The starting design is a nanobody that lays its three CDRs and some framework across a helical surface of its target, a helix-turn-helix transcriptional regulator from Eubacteriales.

Target: MDELQPFITLEKTVHIFRLLAENMNYFPDYDKDTEDTLALTTMIGYVQKNYPHKIMLKDISSSGNCCKTKCTSLFQKYLNTSPMVYLNRYRLEKSVFLLQNTTMSVTEIAYTCGFSNSSYFCELFHKYYNTTPGKFRSSNR

Starting nanobody: QVQLVESGGGLVQPGRSLRLSCAASGYLFRLFNPAWYRQAPGKQRELVASINVLGETIYADSVKGRFTISRDNGKNTVYLQMNSLKPEDTAVYYCNVGFGEYWGQGTQVTVSS

The two are predicted to dock like this:
């Protein structure tokens, strides 16, 4: 790609400006929603990287360089959920994969996914999937 | 509101390849963890592959090494490259985001033996 024709150079330049507008304040009319969605993306990434470990709301909000109130409002506005509910839904989604694709015990899965209490994991799993983890696995679902 | 449209399905011979695409409406796509599910006749829907906002992937054991999920946030699209297709891969394939909140209409993949 070292031998660029003028048309390829123009396309690359336009692409760079689009990326900048989506991620940075390079344009005079930069949208606040763009900054907010970038912060939210960072906080989502923090949850997805750290979900097996203890996470408090302050950890999520700090990762996005915002206060707890702002963090909560961004999750609500764009994802229609709270940060801590999002974390637990993400943990449950990971548990479903492990239930279907491994022989790990229900207790092992709970702790691997970041739940501190296997009884709470089972209650939360039942809340969202209307069955127990054990029954879910034996149905091959 | 997120809308998902799958494409790329079809009828292919065993051993061939297909590439599925799922186009999402809006720039909010980058906030989601898209996944491909499939449902064969008489069977329940199962996870095939997913990719998170960090680009980390997971695959069902039955497709590991043959299928590759990828995403292009600039095009608001998630892909499933399906190589070495087998008759048991025959199913309707669905794109999903939002912990099951948003689903596409599905695209049929048929691998004839």
């Amino acid at each position: 790609m070292d031998e660029l024709q003028p048309f390829i150079t123009l396309e690359k330049t336009v692409h760079i400006f689009r990326l900048l507008a989506e991620n940075m304040n390079y344009f005079p009319d930069y949208d606040k929603d763009t900054e907010d969605t970038l912060a939210l993306t960072t906080m989502i990434g923090y949850v997805q990287k750290n979900y097996p470990h203890k996470i408090m709301l302050k950890d999520i909000s700090s990762s996005g360089n915002c206060c707890k109130t702002k963090c909560t409002s961004l999750f609500q506005k764009y994802l229609n959920t709270s940060p801590m509910v999002y974390l637990n839904r993400y943990r449950l989604e990971k548990s479903v994969f492990l239930l279907q694709n491994t022989t790990m015990s229900v207790t092992e899965i709970a702790y691997t996914c970041g739940f501190s209490n296997s009884s709470y994991f089972c209650e939360l799993f039942h809340k969202y999937y209307n069955t127990t983890p054990g029954k879910f696995r034996s149905s091959n679902r | 509101q997120v809308q998902l449209v799958e494409s790329g399905g079809g009828l292919v011979q065993p051993g061939r390849s297909l590439r599925l695409s799922c186009a999402a409406s809006g720039y909010l796509f980058r906030l989601f963890n898209p996944a491909w599910y499939r449902q064969a006749p008489g069977k329940q829907r199962e996870l095939v592959a997913s990719i998170n906002v960090l680009g980390e992937t997971i695959y069902a054991d039955s497709v590991k090494g043959r299928f590759t999920i990828s995403r292009d946030n600039g095009k608001n699209t998630v892909y499933l490259q399906m190589n070495s297709l087998k008759p048991e891969d025959t199913a309707v394939y669905y794109c999903n985001v939002g912990f099951g909140e948003y689903w596409g209409q599905g695209t049929q993949v048929t691998v004839s033996s």

Numbering is sequential along each chain, not by antibody convention. In CDR1, L31 sits against target L40, T41, I44 and Y78. CDR2 gathers around target Q48 and reaches F97, while F99 in CDR3 lies against target Y86, R89, Y90 and E93. All structures and binding outcomes here are computed, not measured.

## Step 1: N33L

Binder N33, in CDR1, hydrogen-bonds to target Q48 and Y86. With N33L, the nanobody is predicted to bind far more loosely, so asparagine stays. Leucine packs against target Y90 but cannot make either bond. New contacts appear elsewhere, but apparently do not make up for losing a polar side chain here.

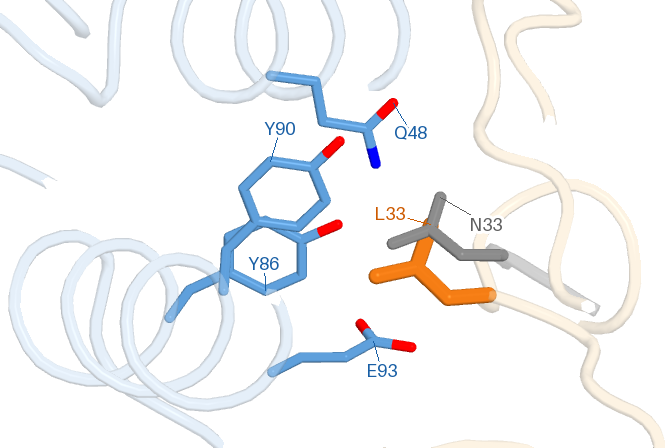
N33L near target Q48, Y86, Y90 and E93, with the old side chain gray, the new one orange and target residues blue. Dashes in these pictures mark polar contacts in a single prediction; the description keeps to bonds found in a majority of the models.

## Step 2: I58E

Binder I58, in CDR2, rests on target F97. I58E is predicted to favor binding and is carried forward. Glutamate keeps the F97 contact and adds a salt bridge to target K94, the likely source of the gain. The pose also shifts, and the backbone of binder L47 gains a hydrogen bond to target Q100.

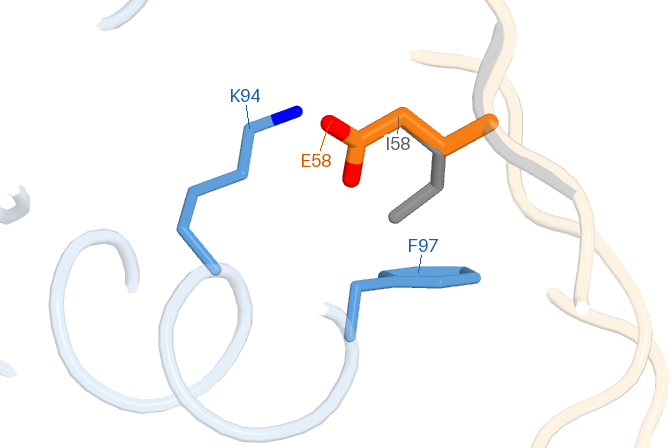
I58E beside target K94 and F97, with the old binder laid onto the new pose.

## Step 3: E101D

Binder E101, in CDR3, has no steady partner on the target. Versus the best design so far, the E101D variant is probably the stronger binder, and it is kept. Aspartate forms a salt bridge with target R89, perhaps because the shorter side chain holds the same charge in a better position.

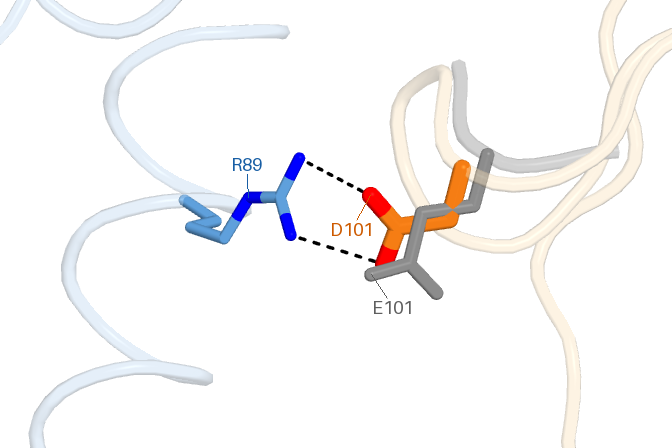
E101D beside target R89.

## Step 4: S50F, V53D and F99W

Binder S50 touches target F97, V53 packs against I44 and Q48, and F99 lies on the patch around Y90. Together, these substitutions make a much poorer predicted binder and are dropped. F50 reaches target Y90 and E93, but W99 loses Y90, and D53 keeps only its backbone bond to Q48. Lost hydrophobic packing is a plausible cause, though no single substitution can be blamed.

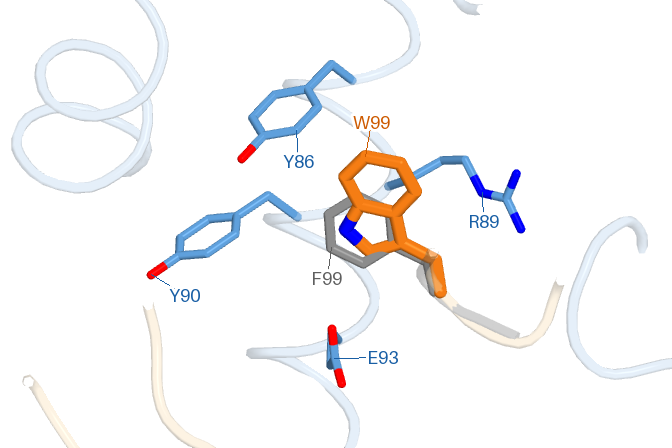
F99W among target Y86, R89, Y90 and E93.

## Step 5: G100L

Binder G100, in CDR3, makes no lasting target contact. G100L is probably a wash, so glycine stays. Leucine reaches target Y128 and Y129, but that extra packing seems to add little.

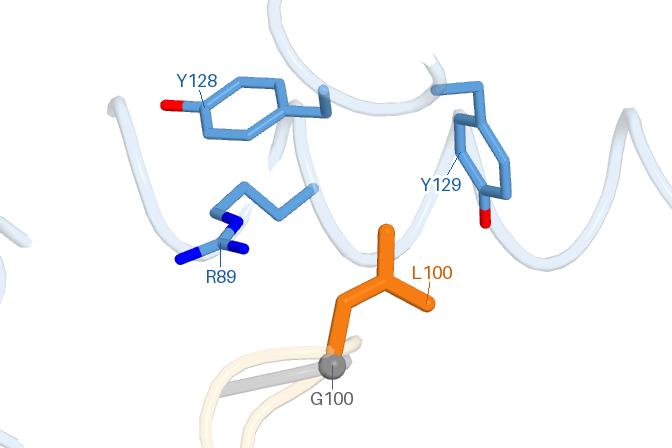
G100L with target R89, Y128 and Y129.

## Step 6: F32Y

Binder F32, in CDR1, leans on target L79. With F32Y, predicted binding is about the same, and the substitution is not adopted at this step. Tyrosine makes the same contact, suggesting that the ring does the work and the hydroxyl is merely tolerated.

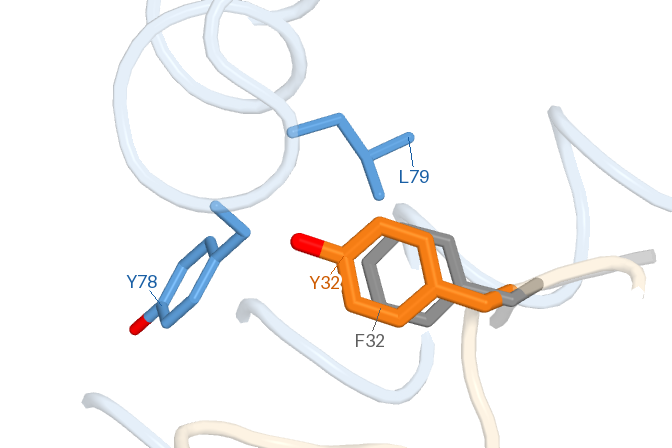
F32Y beside target Y78 and L79.

## Step 7: Y27A, F32Y and N33S

Binder Y27 has no steady contact, F32 meets target L79, and N33 now bonds to Q48 and touches Y90. The combination is computed to be favorable for binding, and all three substitutions are carried forward. A27 has no steady contact either, Y32 stays on L79, and S33 keeps the Q48 bond while leaving Y90. Binder L31 also regains target L40. F32Y alone was neutral, which points toward the other two or the combination, without separating them.

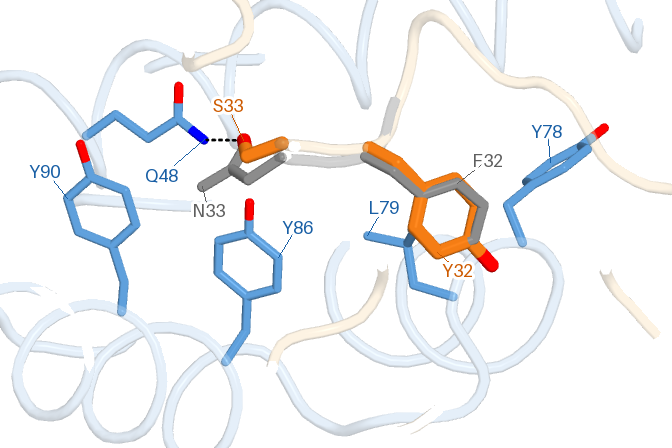
N33S and F32Y with target Q48, Y78, L79, Y86 and Y90.

## Step 8: L31G, V53H and E58Y

Binder L31 and V53 both pack against target I44 and its neighbors, while E58 pairs with K94. This variant is predicted to be much weaker than the best design so far and is discarded. It cannot be placed reliably on the target, so its contacts are unknown. Removing two aliphatic side chains and a salt bridge at once may simply cost too much.

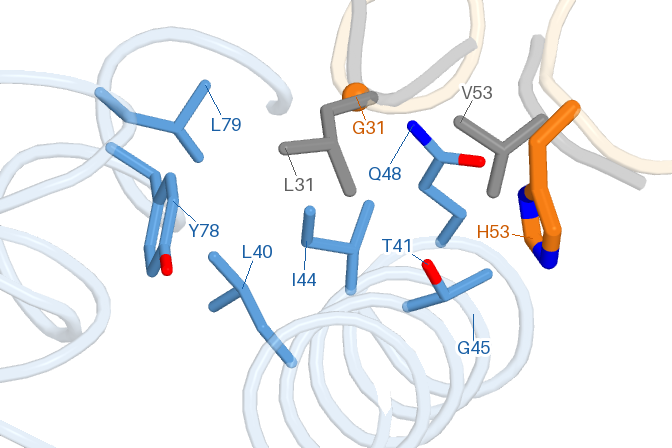
L31G and V53H, laid onto the earlier design's pose, near target L40, T41, I44, Q48 and Y78.

## Step 9: S50A

Binder S50, in CDR2, sits against target F97. S50A gives an equivalent predicted binder, and serine is retained. Alanine touches F97 too, so the hydroxyl appears dispensable. Binder L28 loses its contact with target T37 at no evident cost.

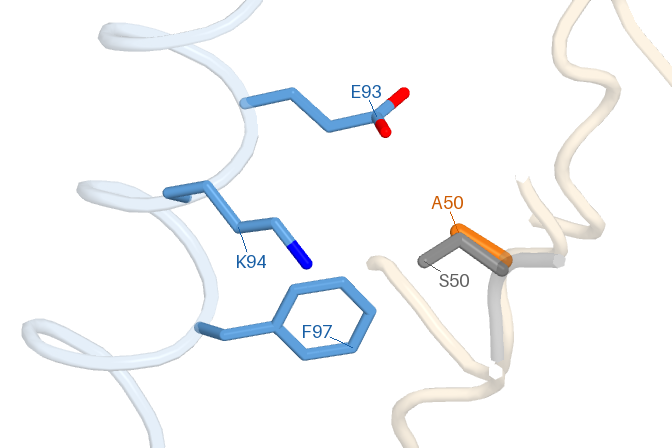
S50A with target E93, K94 and F97.

## Step 10: Y32F, L54T and E58L

Binder Y32 contacts target L79, L54 covers G45 and K49, and E58 engages K94 and F97. The likely result is a large impairment, and none of the three is kept. F32 holds L79, but T54 only grazes the target, and L58 touches K94 without pairing charges. Binder L47, S50 and N52 also lose contacts. Since the two rings at 32 were interchangeable earlier, suspicion falls on 54 and 58.

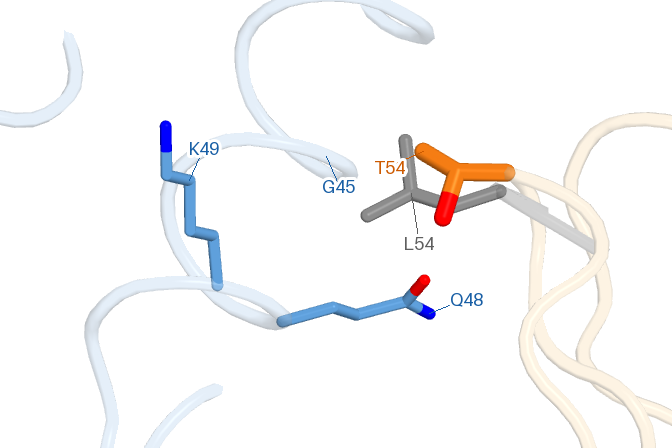
L54T near target G45, Q48 and K49.

## Step 11: G98D

Binder G98, in CDR3, only brushes target R89. With G98D, the nanobody is expected to bind more loosely, so glycine stays. Aspartate also barely reaches R89 and forms no salt bridge. The contacts do not explain the loss, although the loop may need glycine's flexibility.

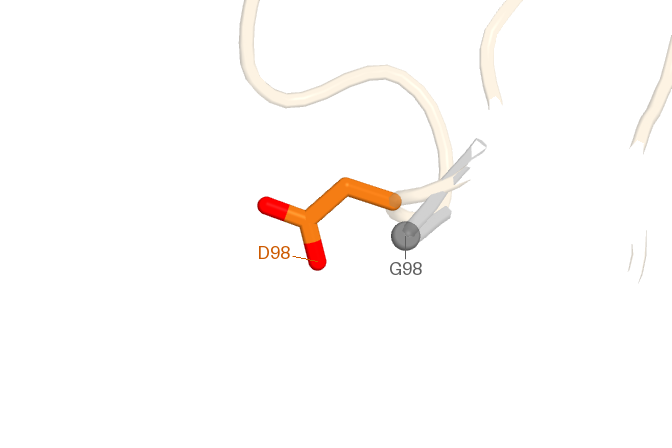
G98D, with no target residue close enough to be drawn.

## Step 12: L54H

Binder L54, in CDR2, lies over target G45 and K49. L54H is predicted to be neutral for binding and is not adopted. Histidine covers the same two residues, while binder L31 slips off target L40. Enough reach may matter more at 54 than strict hydrophobicity.

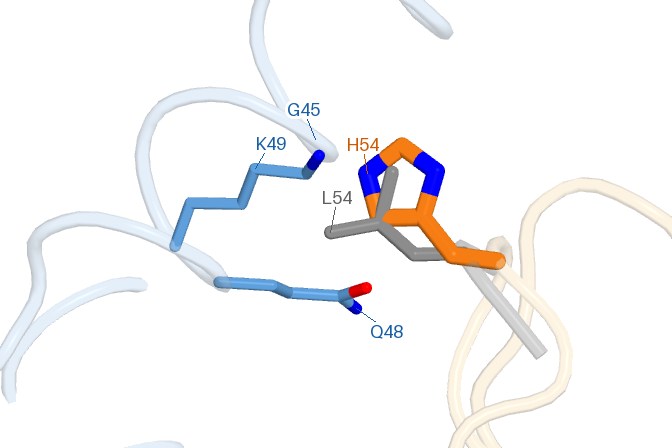
L54H with target G45, Q48 and K49.

## Step 13: Y32N

Binder Y32 rests its ring on target L79. Against the best design so far, the Y32N variant is probably the weaker binder, so tyrosine remains. Asparagine hardly reaches L79 and presumably lacks the broad nonpolar face that either aromatic residue offers.

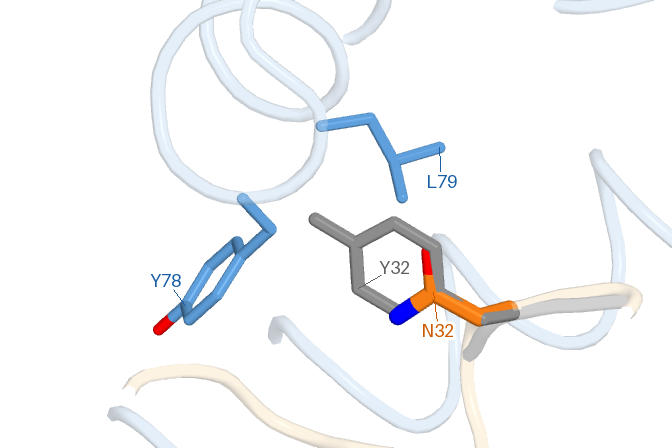
Y32N beside target Y78 and L79.

## Step 14: A35T

Binder A35, at the end of CDR1, makes only glancing contact with target E93. A35T yields an equally good predicted binder, and alanine is kept. Threonine hydrogen-bonds to E93, but binder D61 loses a bond to target N101, and the two effects may cancel.

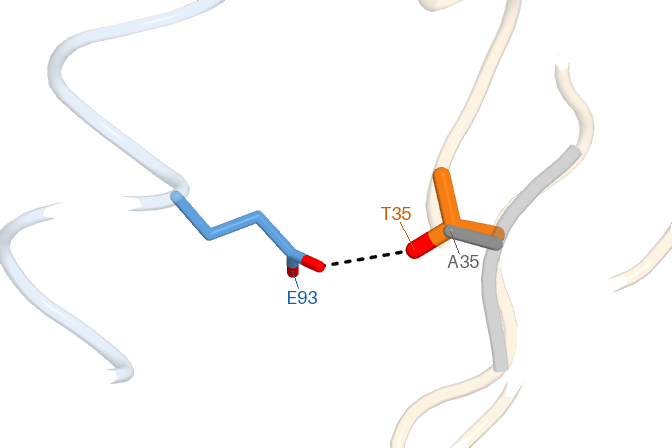
A35T beside target E93.

## Step 15: L31E

Binder L31 nestles among target L40, T41, I44 and Y78. L31E is a probable impairment and is dropped. Glutamate still touches L40 and T41 and even hydrogen-bonds to T41, but it loses I44 and Y78. A charge seems a poor fit for this largely hydrophobic patch.

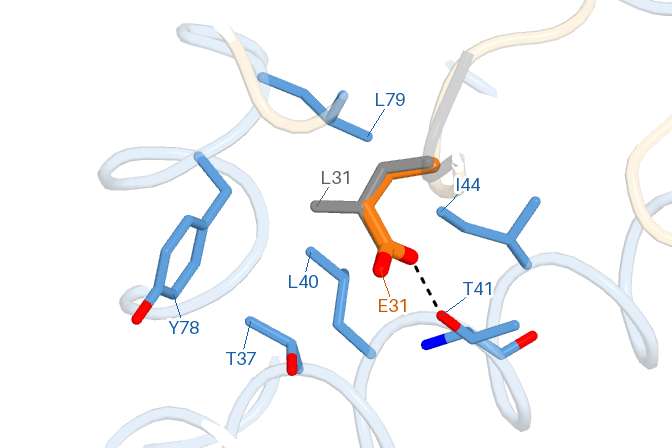
L31E among target T37, L40, T41, I44, Y78 and L79.

## Step 16: A27Y, E58I and D101I

Binder A27 has no steady contact, while E58 and D101 pair with target K94 and R89. With these substitutions, predicted binding is far looser, and they are set aside. I58 still packs against K94 and F97, but neither Y27 nor I101 holds the target, and binder L28, L47 and S50 lose contacts. Losing both salt bridges is the likely cause, consistent with steps 2 and 3.

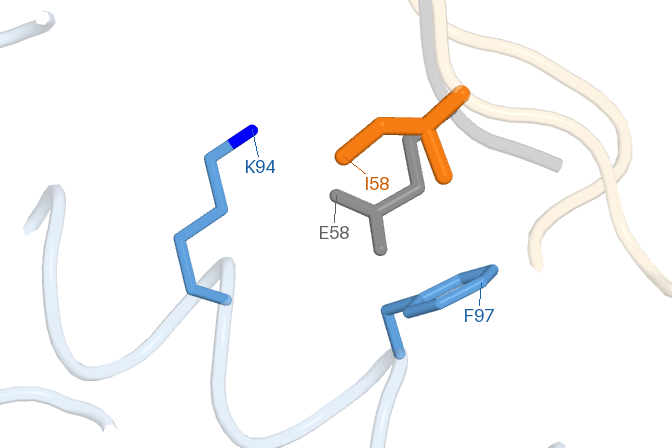
E58I beside target K94 and F97.

## The best design and what the target wants

The best design overall comes from step 7 and carries Y27A, F32Y, N33S, I58E and D101 in place of E101. It is predicted to bind far better than the starting nanobody, with a confidently modelled interface.

Final nanobody: QVQLVESGGGLVQPGRSLRLSCAASGALFRLYSPAWYRQAPGKQRELVASINVLGETEYADSVKGRFTISRDNGKNTVYLQMNSLKPEDTAVYYCNVGFGDYWGQGTQVTVSS

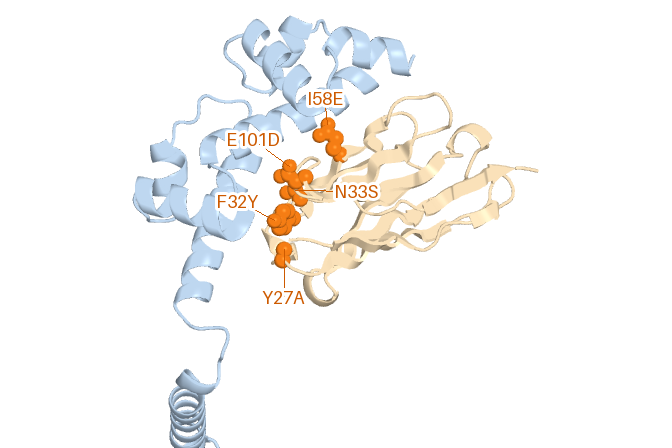
The final complex, with the target pale blue, the binder pale orange and side chains that differ from the start as orange spheres.

The predictions favor acidic binder residues facing two basic target residues: glutamate at 58 for K94 and aspartate at 101 for R89. In CDR1, they favor leucine at 31 for the patch around target I44 and Y78, an aromatic ring at 32 for L79, and a small polar residue at 33 that can bond to Q48. Binder V53 and F99 also carry much of the modelled interface, though they were only changed alongside other residues. Position 50 accepts serine or alanine, and 54 accepts leucine or histidine.

The predictions argue against a charge like glutamate at 31, losing the ring at 32, leucine at 33, aspartate at 98 and giving up the salt bridges. Extra contacts from 35 or 100 bring no predicted gain.